An arginine stands out on a helical face of the target, a DNA-binding MarR family transcriptional regulator from Thermomonosporaceae, where it lies between a nonpolar patch and a row of glutamates. The binder is a 121-residue nanobody, and each chain is numbered sequentially. All structures and binding effects described here are computed, not measured.

Target sequence: MTAPDRAKLIAELGHQARVSTAWTVLLHHAIASRSGINVTDMQCINLLQLRGPMTPGQLAQAMFLTTGGAITALIDRLEKAGMVRRRRDDADRRRVIVEATKDAPVAELGARFRPVAEMYGELLETYSDEQLELILDYLARTNEASPGVIERVKHLG

Starting design: QVQLQESGGGLVQPGGSLRLSCAASGGTFSLINPSWVRQAPGEGREWVSSIYAFYGLTFYADSVKGRFTIARDNVKNTLYLLMDSLKSDDTAVYYCAKNRRVDGRYVFTHWGQGTQVTVSS

The two are predicted to dock like this:
Amino acid sequence: MTAPDRAKLIAELGHQARVSTAWTVLLHHAIASRSGINVTDMQCINLLQLRGPMTPGQLAQAMFLTTGGAITALIDRLEKAGMVRRRRDDADRRRVIVEATKDAPVAELGARFRPVAEMYGELLETYSDEQLELILDYLARTNEASPGVIERVKHLG
Amino acid sequence: QVQLQESGGGLVQPGGSLRLSCAASGGTFSLINPSWVRQAPGEGREWVSSIYAFYGLTFYADSVKGRFTIARDNVKNTLYLLMDSLKSDDTAVYYCAKNRRVDGRYVFTHWGQGTQVTVSS
């Protein structure tokens, strides 16, 4: 591969990343709207499912929320909707732990991802195991780098 | 190419349980959207359950919801259907199937040979 070919390939990857981001934002908005919640609410559920139970402070940090009132209002709204619950931390009973429920509202939210799961299942089936390993490596590295990039963006003048 | 082989069927009394297995070879079974489909005597094929490897979503026909559980074992490359509280209406040949979406409809493109489940007193 020549240097011009490599530069073109990297530029095309950048273009596709921007397009993919645009579609992901629209998709998540559509699913949240169908579920009667906003995108921030859905992201909270997603983070709890991905990372497990967290304190409200940890959630606020993970979601890059700057006001303490915002996370409290979000948790209250989701608890009323049956999507999260509060409990005391077994290790330190003065701490509140928030966790996603496994009740019907959360199950219904998850089911709305069926068209996404169908599309990716069919698409990824067309790749070899070696190609899947490469795609996985790219995504995992991007995910690992993302928190640091978000922090840098937050501190731009 | 993917080859599918069902097993675990048999004769069972109403209220009984069975575990069906589907072994896959020649492909990445755990990354596709496999389904269980059944066909009772003189009837058409009825979709029973699907599992979607991406996100780990599971879905069930209303007739079996709460009684059947679909699962997969990625290490053994095996699909399972755990059937509890079996009824006479569950009597059928059970197939594991590979499917794809064509023009908004599901088309099953690969089938195993089936395993007979008979629920009778």

In the starting model, the binder's CDR2 covers the nonpolar patch and the arginine, target R114, while CDR3 meets target E118, E122 and E125. Each mutant is made from, and compared with, the working design, meaning the best sequence so far.

Y55T likely makes the nanobody a far looser binder than the working design. Y55, in CDR2, lies against target F113, V116 and A117, whereas the mutant has no reliably modelled pose. Threonine is probably too short to cover this patch.

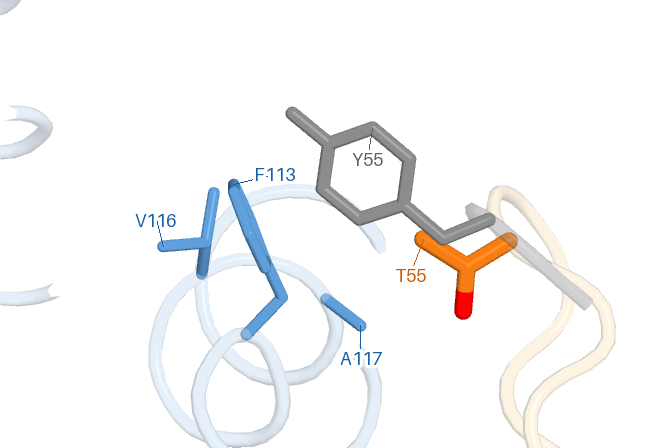
Y55T overlaid on the earlier pose, with the old side chain gray, the new one orange, and target F113, V116 and A117 blue. Here and below, any dashes link polar atoms that lie close in one sampled model; the text counts only contacts that most of the models share.

The predicted interaction between the target and the Y52Q mutant suffers greatly. Y52, also in CDR2, hydrogen-bonds to target R114 and E118 and rests against both and A117. The mutant cannot be placed with confidence, suggesting that a flexible amide is no substitute for a ring that both packs and positions a hydroxyl.

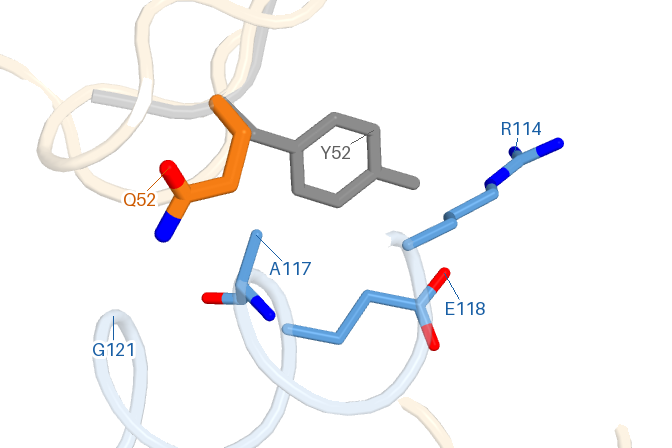
Y52Q overlaid on the earlier pose, with target R114, A117, E118 and G121.

The Y55V mutant is predicted to bind far less strongly than the working design. Again no dependable pose emerges. Valine is nonpolar yet fares like threonine, so reaching target F113, V116 and A117 seems to require a larger side chain.

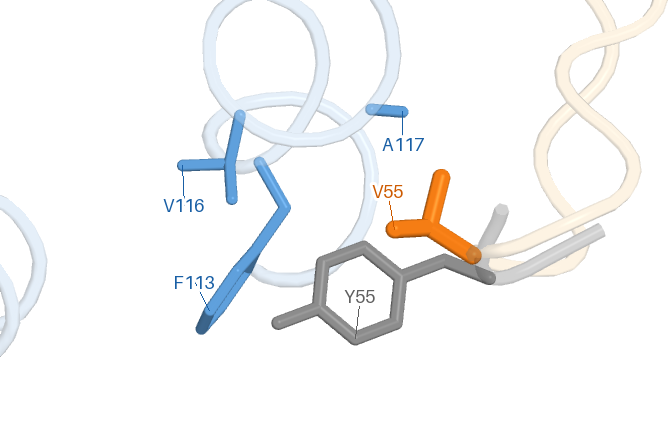
Y55V overlaid on the earlier pose, with target F113, V116 and A117.

The R101K mutant is expected to bind about as well as the working design, which stays unchanged. In CDR3, R101 forms a salt bridge with target E118 and a backbone hydrogen bond to E122. Lysine shows neither and sits near the like-charged target R114, which also loses its packing with binder Y52. These contacts do not explain the neutral result.

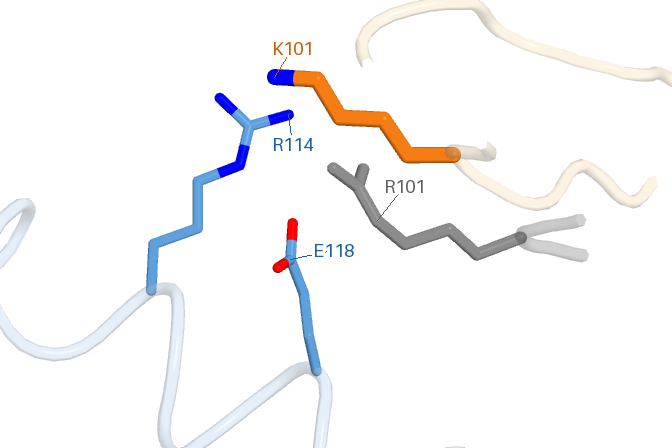
R101K, with the old binder overlaid on the new pose, beside target R114 and E118.

Under Y106L, the interface is predicted to become stronger, and the mutation is carried forward. Y106, in CDR3, hydrogen-bonds to and leans on target E118, while leucine only grazes R114 and E118. Lost contacts cannot themselves account for the gain, though the smaller residue may give neighbouring side chains room to settle.

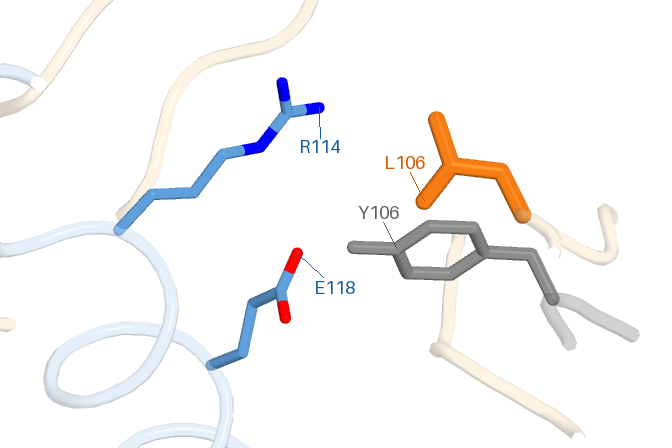
Y106L beside target R114 and E118.

L57Y is expected to make the nanobody a much looser binder. L57, in CDR2, contacts target F113. Tyrosine keeps that contact and reaches G110, but binder F54 comes away from target A117, so the added bulk may displace the loop.

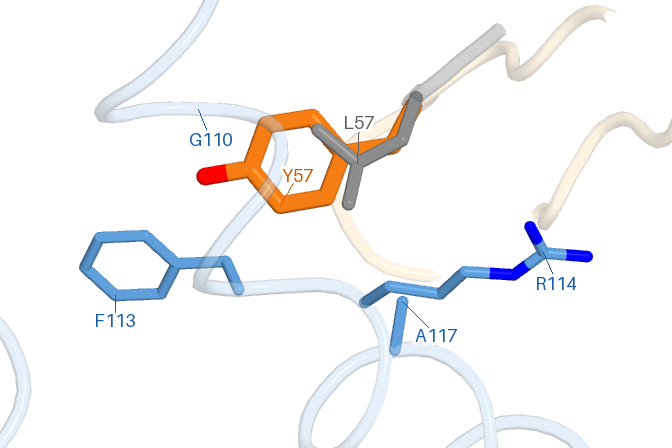
L57Y beside target G110, F113, R114 and A117.

The modelled interaction with the F59M mutant suffers. The CDR2 phenylalanine spans target A111 and R114; methionine retains only R114, and binder Y52 loses its hydrogen bond to that arginine. The flat ring may help hold the arginine in position.

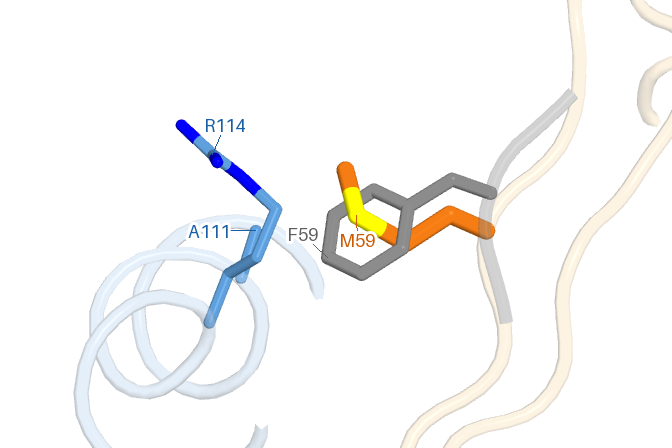
F59M beside target A111 and R114.

It seems from the prediction that the R101Y mutant binds far less strongly than the working design. Tyrosine lies against target R114 and E118 and hydrogen-bonds to R114, removing a close pair of positive charges but giving up the salt bridge to E118. Since lysine is tolerated without that bridge, positive charge or flexibility may matter more than the specific pairing.

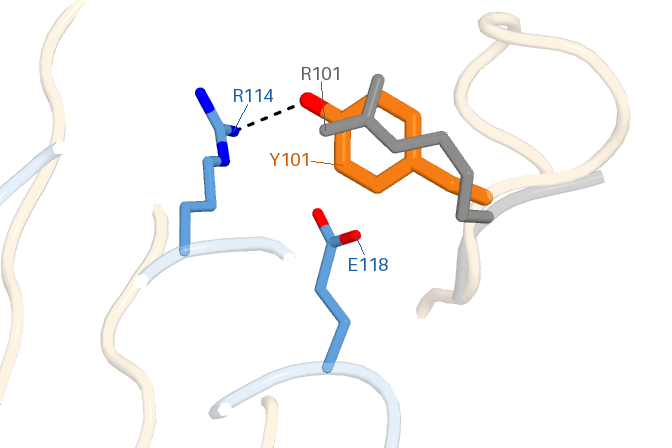
R101Y beside target R114 and E118.

The I32Y/R101Y mutant is predicted to bind far less avidly. I32, in CDR1, sits against target G121 and E125, and R101 pairs with target E118, but the double mutant yields no trustworthy pose. R101Y is already damaging alone, so the effect of I32Y is unresolved.

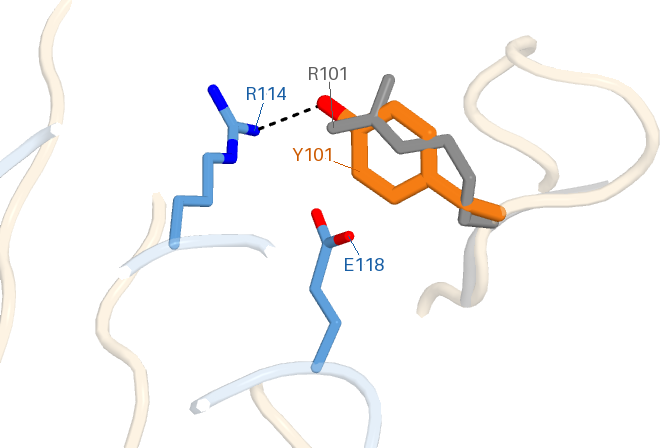
R101Y in the I32Y/R101Y mutant, with target R114 and E118.

With L57Y/K98R, the computed interface becomes much weaker. The mutations affect the leucine on target F113 and the CDR3 lysine that forms a salt bridge with target E125, and the binder's placement becomes uncertain. Arginine preserves the charge and L57Y could suffice for the loss, so K98R cannot be judged separately.

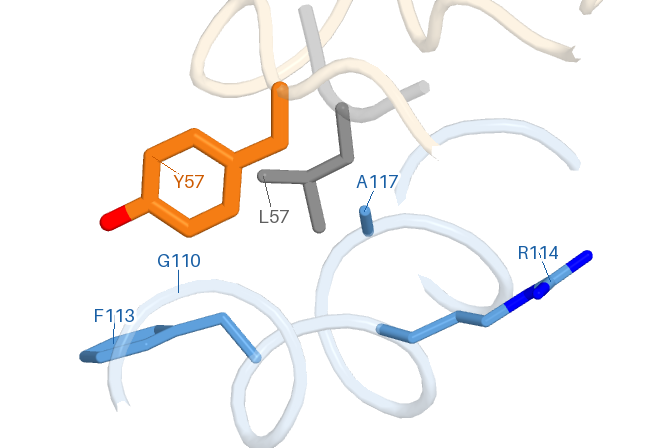
L57Y in the L57Y/K98R mutant, with target G110, F113, R114 and A117.

N99Q/R101Y is predicted to give a far looser binder. N99, in CDR3, has no persistent target contact, while R101 supplies a salt bridge to target E118. No convincing pose is found, and the costly R101Y obscures any effect of lengthening the amide.

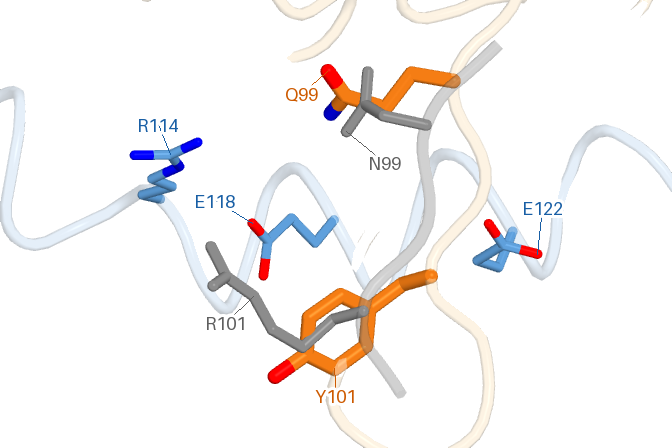
N99Q/R101Y beside target R114, E118 and E122.

The predicted interaction with the F54R mutant suffers severely. F54, in CDR2, nestles against target A117, Y120 and L124, and the mutant lacks a well-defined pose. A charged group is probably a poor match for this largely nonpolar surface.

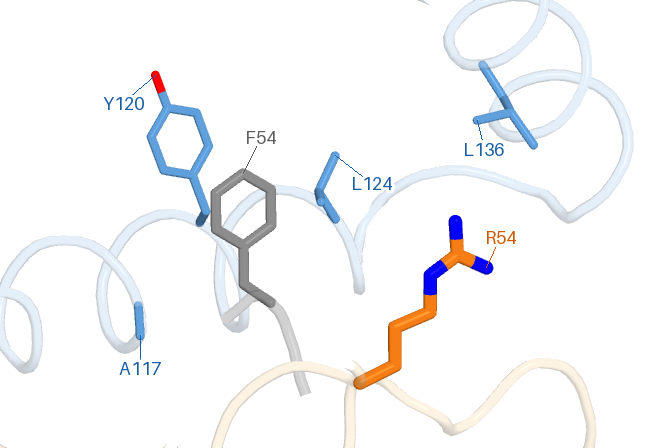
F54R overlaid on the earlier pose, with target A117, Y120, L124 and L136.

In the model, the N33H mutant appears to bind much less strongly. N33, in CDR1, lightly brushes target A117, E118, G121 and E122. Histidine presses on G121, and binder Y52 loses its hydrogen bond to target R114. The ring may be too large for a position so near the helix.

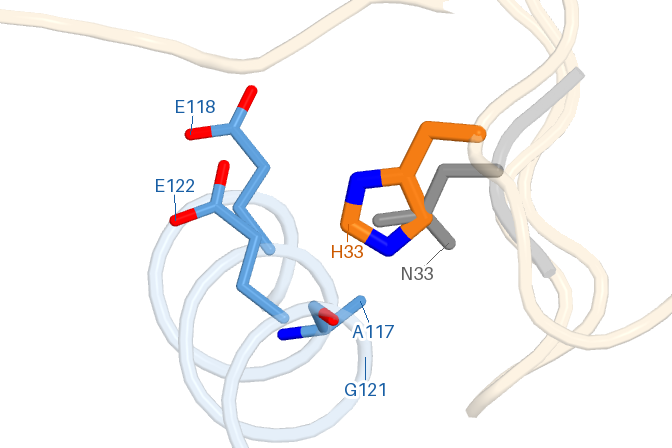
N33H beside target A117, E118, G121 and E122.

The I32V/P34M mutant is expected to bind more avidly, and both CDR1 mutations join Y106L in the working design. Valine keeps the contacts with target G121 and E125, and neither residue at position 34 steadily touches the target. Between them, binder N33 gains a hydrogen bond to the backbone of target E118. The loop may have adjusted, although this mutant alone cannot assign the gain to either mutation.

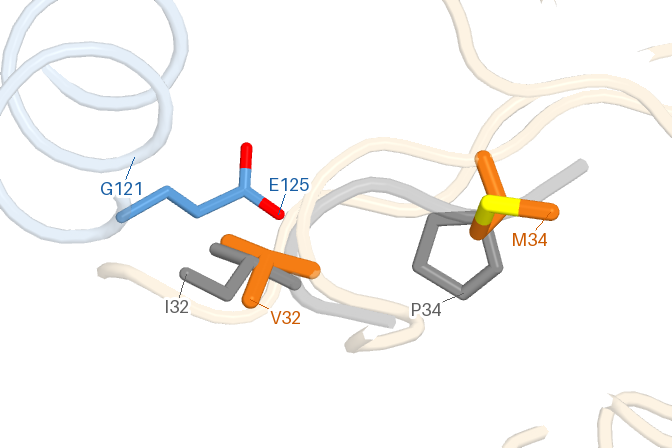
I32V/P34M with target G121 and E125.

Under F29S, the interface is predicted to strengthen, and the mutation is kept. Neither phenylalanine nor serine at this CDR1 position makes lasting contact with the target. The contacts therefore offer no explanation, although an effect on loop shape is possible.

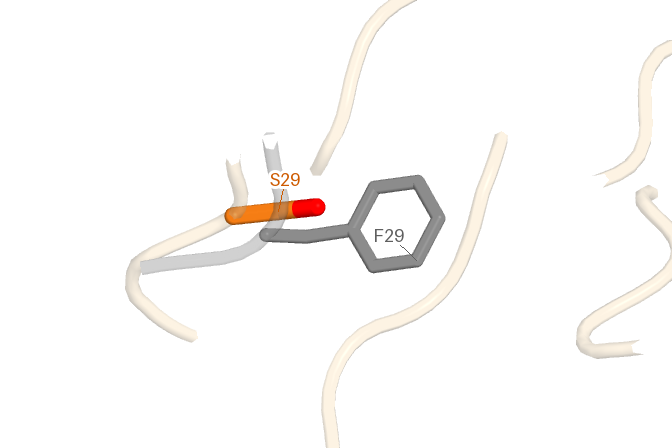
F29S, with no target residue near enough to be drawn.

V32I is expected to make the binder neither tighter nor looser, and valine stays. Isoleucine touches the same target residues, G121 and E125, though a hydrogen bond from binder S30 to target E125 is lost. This neutral reversal suggests that P34M supplies most of the earlier paired gain.

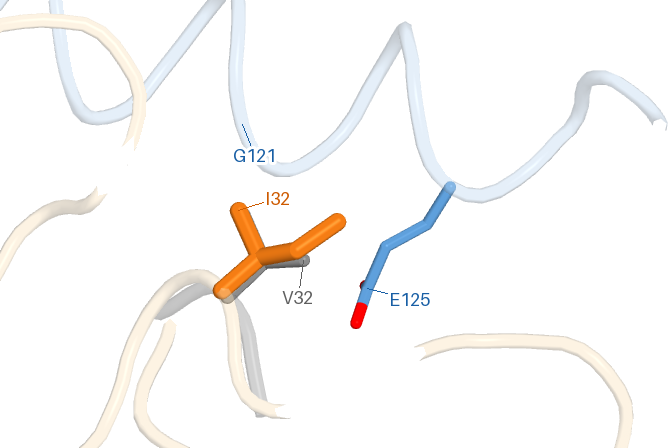
V32I beside target G121 and E125.

The predicted interaction with the V32A mutant is essentially unaffected, and the mutation is not retained. Alanine still meets target G121 but no longer reaches E125, which also loses its hydrogen bond from binder S30. Binder R101 gains packing against target E118, which may compensate.

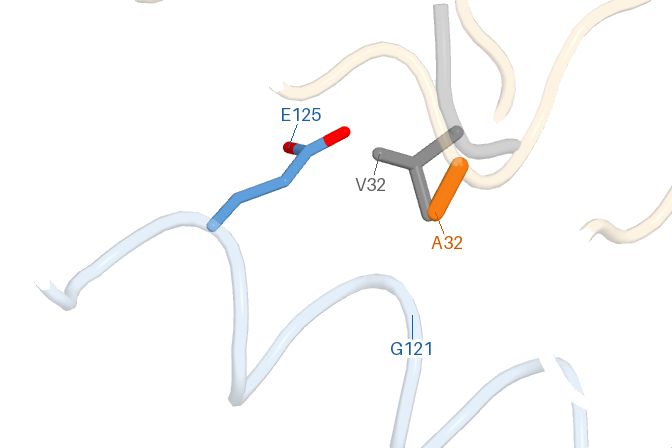
V32A beside target G121 and E125.

The best design overall is F29S/I32V/P34M/Y106L, which has a confidently modelled interface and is predicted to bind far more strongly than the starting design.

Final design: QVQLQESGGGLVQPGGSLRLSCAASGGTSSLVNMSWVRQAPGEGREWVSSIYAFYGLTFYADSVKGRFTIARDNVKNTLYLLMDSLKSDDTAVYYCAKNRRVDGRLVFTHWGQGTQVTVSS

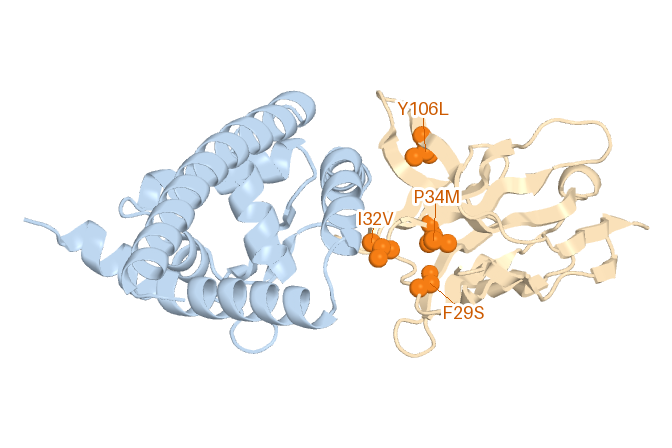
The final complex, with the target pale blue, the binder pale orange, and side chains that differ from the start as orange spheres.

The predictions favor a binder whose CDR2 lays aromatic and nonpolar side chains across the target's helical face. Binder F54 covers target A117, Y120 and L124, Y55 covers target F113, V116 and A117, and F59 covers target A111 and R114, with a compact leucine at position 57. Binder Y52 combines packing with hydrogen bonds to target R114 and E118. Along the acidic row, the favored design pairs binder K98 with target E125 and binder R101 with target E118, although lysine serves about equally at 101. Leucine is preferred to tyrosine at 106.

In CDR1, the predictions favor modest side chains facing the helix. Binder S30 and N33 supply hydrogen bonds, and position 32 accepts alanine, valine or isoleucine. Serine at 29, and probably methionine at 34, appear to help indirectly. The changes to avoid are replacing the CDR2 rings with short, flexible or charged side chains, adding bulk at 33 or 57, and placing tyrosine at 101.